# Mutating a nanobody against a bacterial MoaD/ThiS family protein

The target is a bacterial MoaD/ThiS family protein.

Target sequence: MQVHYYGGTAEAAGTSEETVETPTGLSVNQLLDHLRNLHPGLGRLLGVCTLFVDGSAVRGEQIVPARAQVEVLPPFAGG

Starting nanobody, numbered sequentially along the chain: QVQLQESGGGLVQAGGSLRLSCAASGSIRRLVELGWYRQAPGKEREFVAGISALGDTYYADSVKGRFTISRDNDTVYLQMNSLKPEDTAVYYCAAKTLDFGEGRRLIHYWGQGTQVTVSS

Predicted complex (target, then binder):
């Protein structure tokens, strides 16, 4: 899957985008845990972000396909 | 393009309440968050409250427990209770959208603002 970071999340990740290789889809929760491991600086910031998968908002146990486009979007408050 | 129209501002006594509304219209695609900012004379515009596409809410510390943001389709509301003179400001509706036109961008839209005046 391809992950895109915006605003403060891009700064915390140290990149505006990356490829996450996975043999199968992940739940949103699994994806978030993986991104926290890849980028410790994202930590608590990810907890307040909205994730879009292929242009639609997702969360929780919804499945992110292995080839999805993922957008990590910070709130107004987190800037 | 997204257009935002605020309403519900006015003059109210300290301790009173007001309810602001913001209607979003136009080509609303990939709405990330709707929210409210305010600007008092001589101050910078500051965040007040936001509501995400999934309904998560966020508040500035100065308004927590007094203000409530809510959303019904393309209309966002700000219920303001226990108003103080320091809440006096122009209140702006804001929208954040994700645009895939020529690249990936967050686009911010602003309303024209509505005046809230809290007298002692």

All structures and binding outcomes here come from computed models of the complex, and none is measured.

## Round 1: L34M

The binder's L34, in CDR1, only grazes target F76. What does methionine do in its place?

Prediction: The variant is predicted to bind far worse, so leucine stays. M34 makes equally little contact, while binder R30 loses target F52 and binder L54 loses target V58. Although binder R104 gains packing on target E71, the mutation may unsettle the surrounding loops.

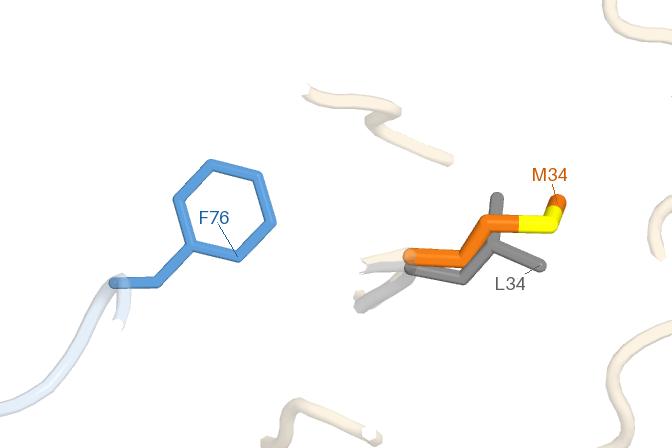
L34M beside target F76, with the old side chain gray, the new one orange and the target blue. Throughout, dashed lines are the polar contacts of just the one model drawn; the discussion ignores those that don't recur across predictions.

## Round 2: Y58F

In CDR2, Y58 rests against target V48 and P75 and hydrogen-bonds to the V48 backbone. What happens without its hydroxyl?

Prediction: The modelled interface improves, and Y58F enters the parent sequence. Phenylalanine keeps both packing partners. The lost hydrogen bond perhaps does not repay the cost of taking a hydroxyl out of water at this nonpolar patch.

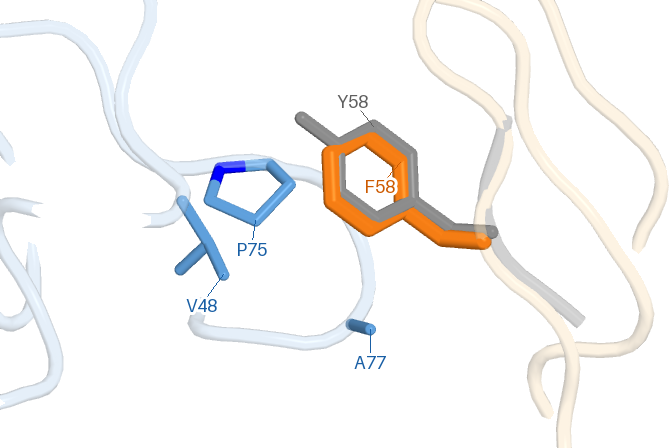
Y58F with target V48, P75 and A77.

## Round 3: L54F

CDR2 residue L54 lies along target A57, V58 and R59, and its backbone hydrogen-bonds to R59. How does phenylalanine fare here?

Prediction: It is disfavored by the calculation and is dropped. The ring meets the same residues, but the hydrogen bond disappears, possibly because the added bulk shifts the loop.

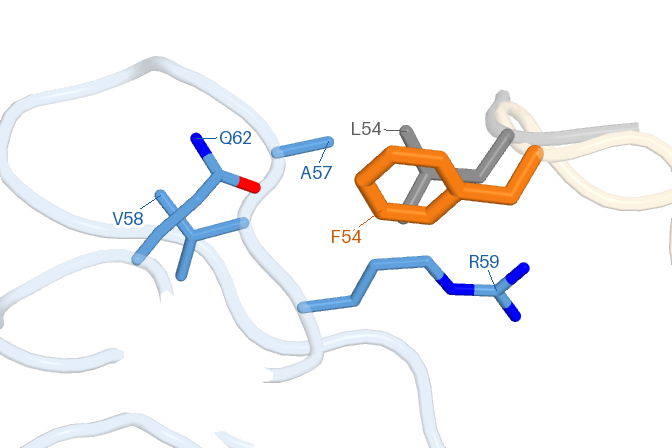
L54F with target A57, V58, R59 and Q62.

## Round 4: R30G

R30, in CDR1, leans on target F52. What follows from removing its side chain?

Prediction: The mutation is predicted to impair binding, and arginine remains. Glycine hardly reaches F52. Binder F100 gains contact with target F52 and G55, which apparently does not offset the lost packing or the added flexibility.

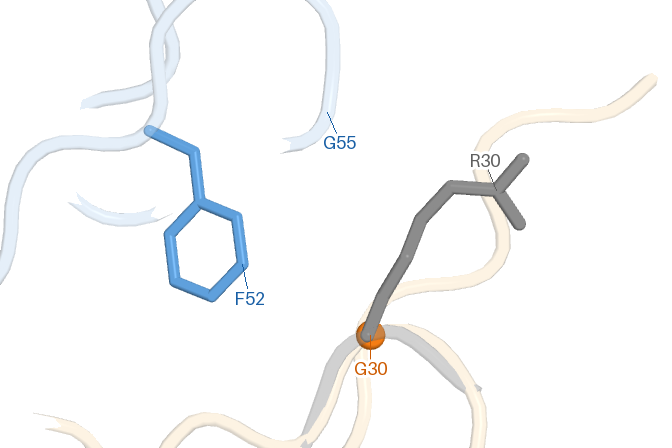
R30G with target F52 and G55.

## Round 5: L34P, F58V and A94E

L34 in CDR1 brushes target F76, F58 in CDR2 covers target V48 and P75, and A94 in CDR3 sits against F76. What if they become proline, valine and glutamate?

Prediction: The combination is predicted to be strongly deleterious and is discarded. No reliable binding arrangement emerges. A strained backbone, reduced packing or a charge beside F76 could each contribute.

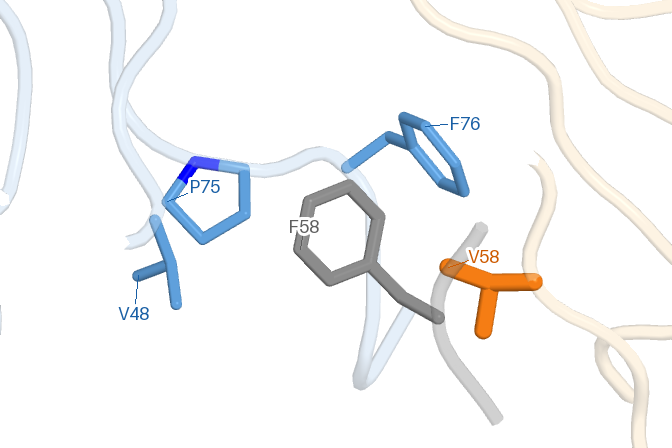
F58V with target V48, P75 and F76.

## Round 6: G35I, L54Q and L98G

G35 in CDR1 skims target F76, L54 in CDR2 lines the target's A57–R59 loop, and L98 in CDR3 contacts target Y6, E71 and L73. How do isoleucine, glutamine and glycine compare?

Prediction: This variant is predicted to bind much worse, leaving the parent sequence unchanged. The model cannot place it with confidence. Crowding at position 35 and lost leucine packing are plausible causes that this round cannot separate.

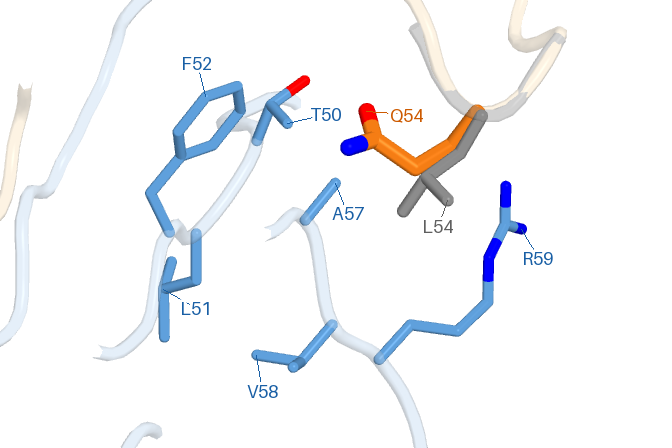
L54Q, overlaid on the parent sequence's pose, with target residues including A57, V58 and R59.

## Round 7: V32Y, S52A and L98N

V32 in CDR1 touches target L73, S52 in CDR2 grazes target T50, and L98 in CDR3 meets target Y6, E71 and L73. What do tyrosine, alanine and asparagine bring?

Prediction: The modelled interface deteriorates sharply, and none is kept. Y32 adds contact with target T50 and F52 and hydrogen-bonds to the target's P74 backbone. N98 hydrogen-bonds to Y6 and E71, and A52 stays peripheral.

Among other shifts, binder R30 gains a salt bridge to E71, while binder R104 loses its own, along with its hydrogen bond to target Q69. That disruption may outweigh the new bonds, though no single mutation can be blamed.

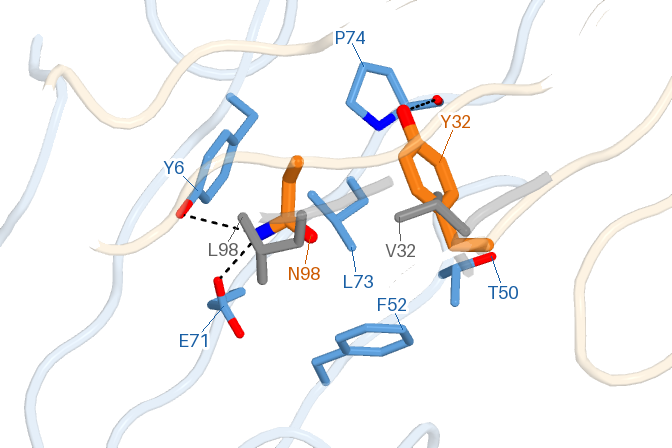
L98N and V32Y with target Y6, T50, F52, E71, L73 and P74.

## Round 8: L106A

L106, in CDR3, lies against target Y6 and L73. What is the effect of trimming it to alanine?

Prediction: The mutation is predicted to be neutral and is not adopted. Alanine scarcely reaches either residue, and binder L98 replaces binder R30 against target F52. The packing at position 106 seems dispensable.

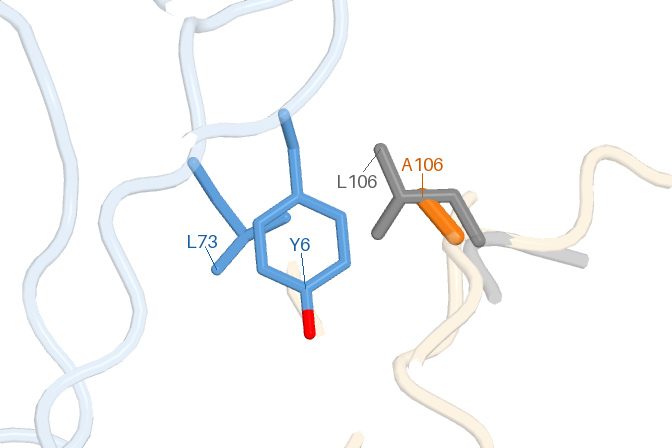
L106A with target Y6 and L73.

## Round 9: G35P

G35 of CDR1 makes only glancing contact with target F76. How does proline behave there?

Prediction: It is strongly disfavored by the calculation, so glycine stays. P35 has no stable target contact. Binder R30, F47 and F58 lose target F52, A77 and V48 respectively, though binder L98 gains F52. Proline probably distorts the backbone supporting this face.

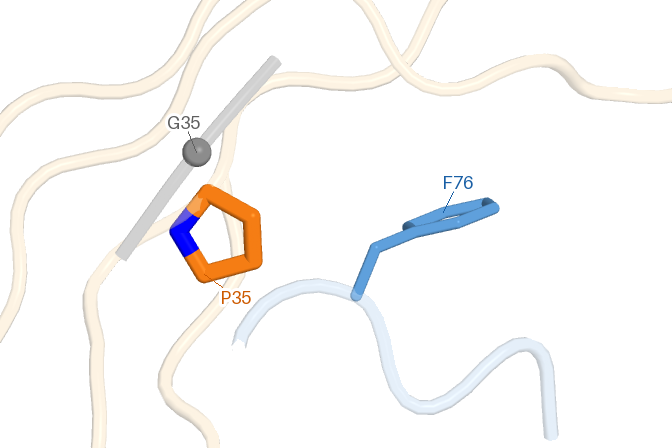
G35P with target F76.

## Round 10: F100H

The ring of F100, in CDR3, rests on target E71. What if it becomes histidine?

Prediction: The variant is predicted to bind far worse and is set aside. H100 hydrogen-bonds to E71 in place of packing against it, and binder R104 loses its hydrogen bond to target H4. Another polar partner for E71 may disturb the existing network.

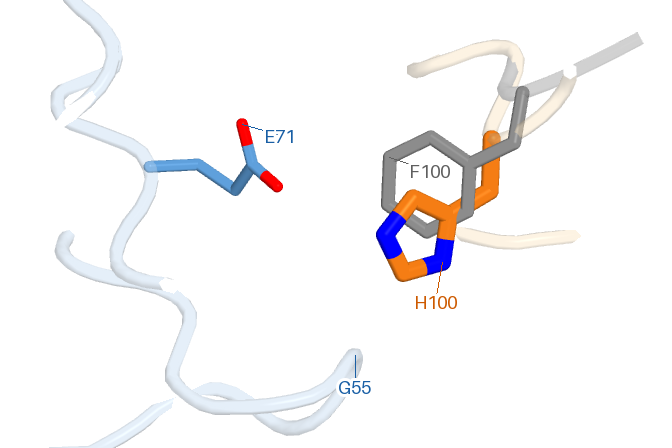
F100H with target G55 and E71.

## Round 11: H108I

H108, in CDR3, sits against target F76. How does isoleucine compare?

Prediction: H108I is predicted to improve binding and joins the parent sequence. The partner is still F76, so the likely gain is a better match between a nonpolar side chain and that ring.

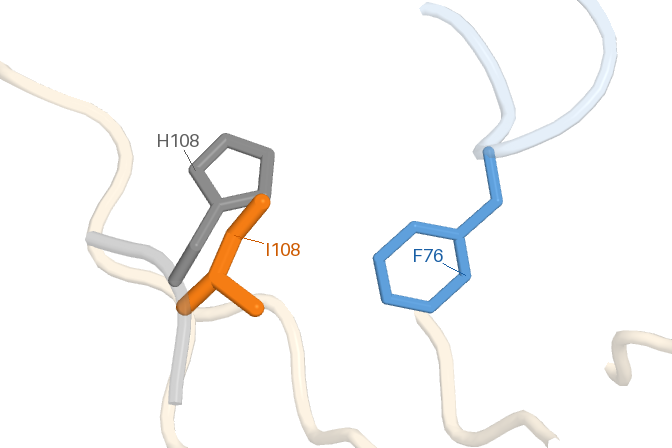
H108I with target F76.

## Round 12: L54F

L54 in CDR2 now contacts target A57 and R59, keeping its backbone hydrogen bond to R59. What does phenylalanine do with H108I present?

Prediction: It is predicted to be strongly deleterious, and leucine is retained. F54 adds contact with target V58 but again gives up the hydrogen bond. The contacts do not explain why the penalty exceeds that in round 3.

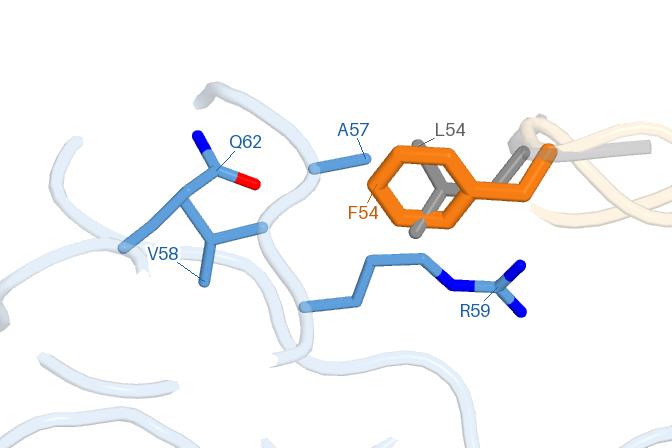
L54F beside target A57, V58, R59 and Q62.

## Round 13: L98P

L98 of CDR3 presses on target Y6 and E71. What comes of placing proline here?

Prediction: The mutation is predicted to impair binding severely and is rejected. The model finds no dependable placement for the binder. Proline may both remove useful packing and bend CDR3 out of shape.

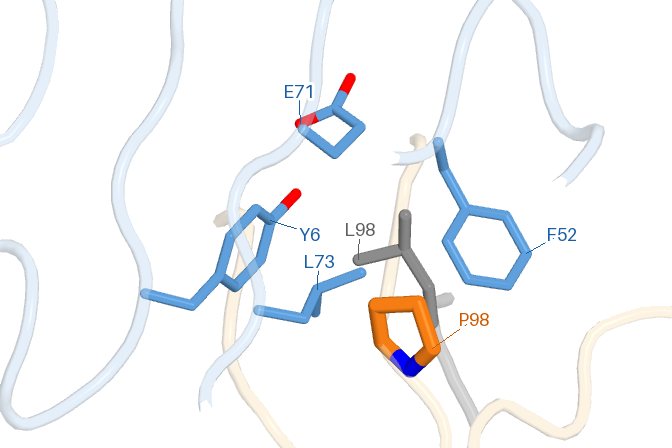
L98P with target Y6, F52, E71 and L73.

## Round 14: A53V, L54F and L106V

In CDR2, A53 brushes target A57, while L54 contacts A57 and both touches and hydrogen-bonds to target R59. L106 in CDR3 meets target Y6 and L73. How do valine, phenylalanine and valine fare together?

Prediction: The set is favored by the calculation, and all three enter the parent sequence. V53 grazes target T50 and A57, F54 spans target A57–R59 without the hydrogen bond, and V106 keeps only Y6. Since L54F alone is disfavored, the neighboring V53 may help accommodate the ring, but no variant isolates this.

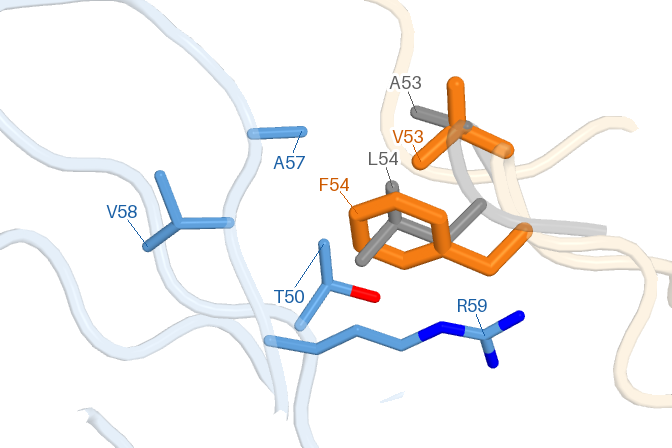
L54F and A53V with target T50, A57, V58 and R59.

## Round 15: F58L

F58 in CDR2 covers target V48 and P75. What changes with leucine?

Prediction: The modelled interface deteriorates, so phenylalanine stays. Leucine keeps P75 and reaches target A77 but loses V48, suggesting that a ring spans this patch better.

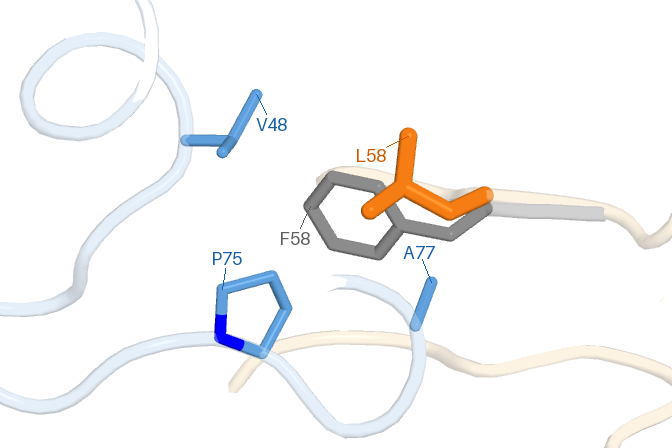
F58L with target V48, P75 and A77.

## Round 16: R30H, V32Q and K96L

In CDR1, R30 touches target F52, and V32 touches target F52 and L73. K96 in CDR3 lies against target F76 and hydrogen-bonds to the target's P74 backbone. What if they become histidine, glutamine and leucine?

Prediction: The variant is predicted to bind much worse and is not carried forward. Its position on the target is uncertain. Leucine cannot make lysine's side-chain hydrogen bond, and glutamine brings polarity to a nonpolar patch, but the cause is unresolved.

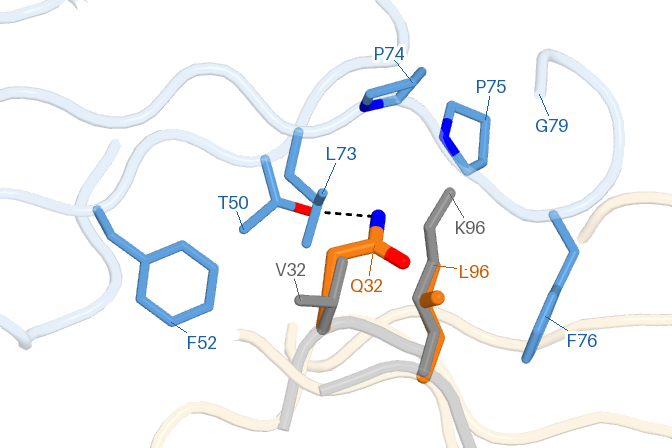
V32Q and K96L with target residues including F52, L73, P74 and F76.

## Round 17: G35A, S52A and F54L

G35 in CDR1 skims target F76. In CDR2, S52 grazes target T50 and F54 lines target A57–R59. What do two alanines and a return to leucine yield?

Prediction: Together they are predicted to be neutral, and the parent sequence stands. A35 settles against F76, A52 and L54 keep their predecessors' contacts, and binder F100 loses target G55. Small gains and losses may cancel.

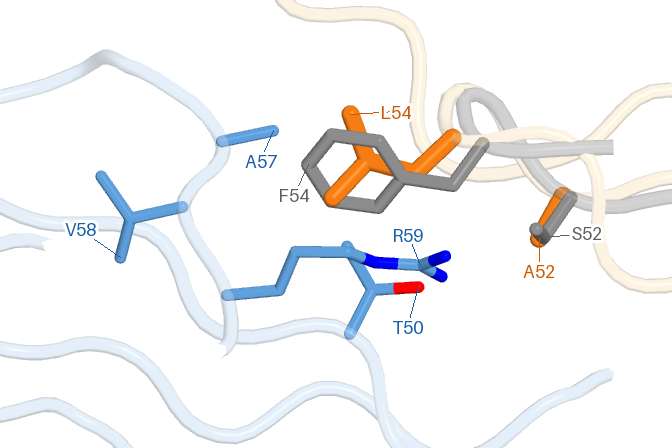
F54L and S52A with target T50, A57, V58 and R59.

## The resulting design

The best design comes from round 14 and carries A53V, L54F, Y58F, L106V and H108I. It is predicted to bind far better than the starting nanobody, with a confidently modelled interface.

Final sequence: QVQLQESGGGLVQAGGSLRLSCAASGSIRRLVELGWYRQAPGKEREFVAGISVFGDTFYADSVKGRFTISRDNDTVYLQMNSLKPEDTAVYYCAAKTLDFGEGRRVIIYWGQGTQVTVSS

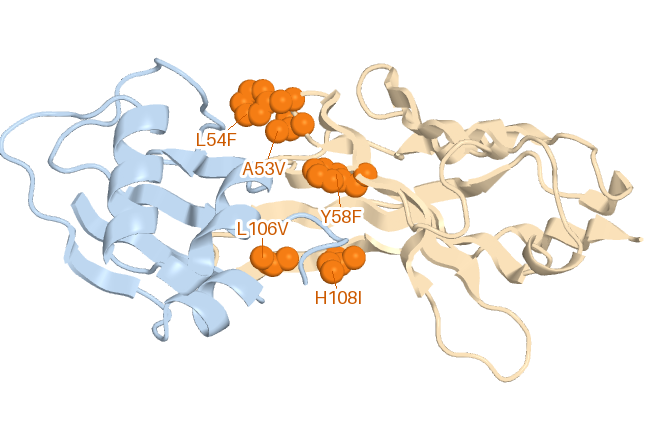
The final complex, with the target pale blue, the binder pale orange and the mutated side chains as orange spheres.

## What does this target want from a binder?

The predictions favor largely nonpolar surroundings for target F76, supplied by binder Y37, F47, A94 and I108, while binder E33 and K96 hydrogen-bond to the nearby target backbone. At binder position 58, phenylalanine is preferred to tyrosine or leucine against target V48 and P75.

Across the target's strands, the favored design packs binder R30, V32, L98 and F100 against the surface formed by Y6, F52, E71 and L73. Binder R104 supplies polar bonds to target H4, Q69 and E71, while position 106 tolerates a smaller side chain. In CDR2, D56 pairs with target R59 and position 54 is hydrophobic, with phenylalanine favored only alongside A53V and L106V.

The calculations disfavor proline at binder positions 35 and 98, methionine at 34, glycine at 30 and histidine at 100. They also argue against adding hydrogen bonds at the expense of nonpolar packing or the network around binder R104.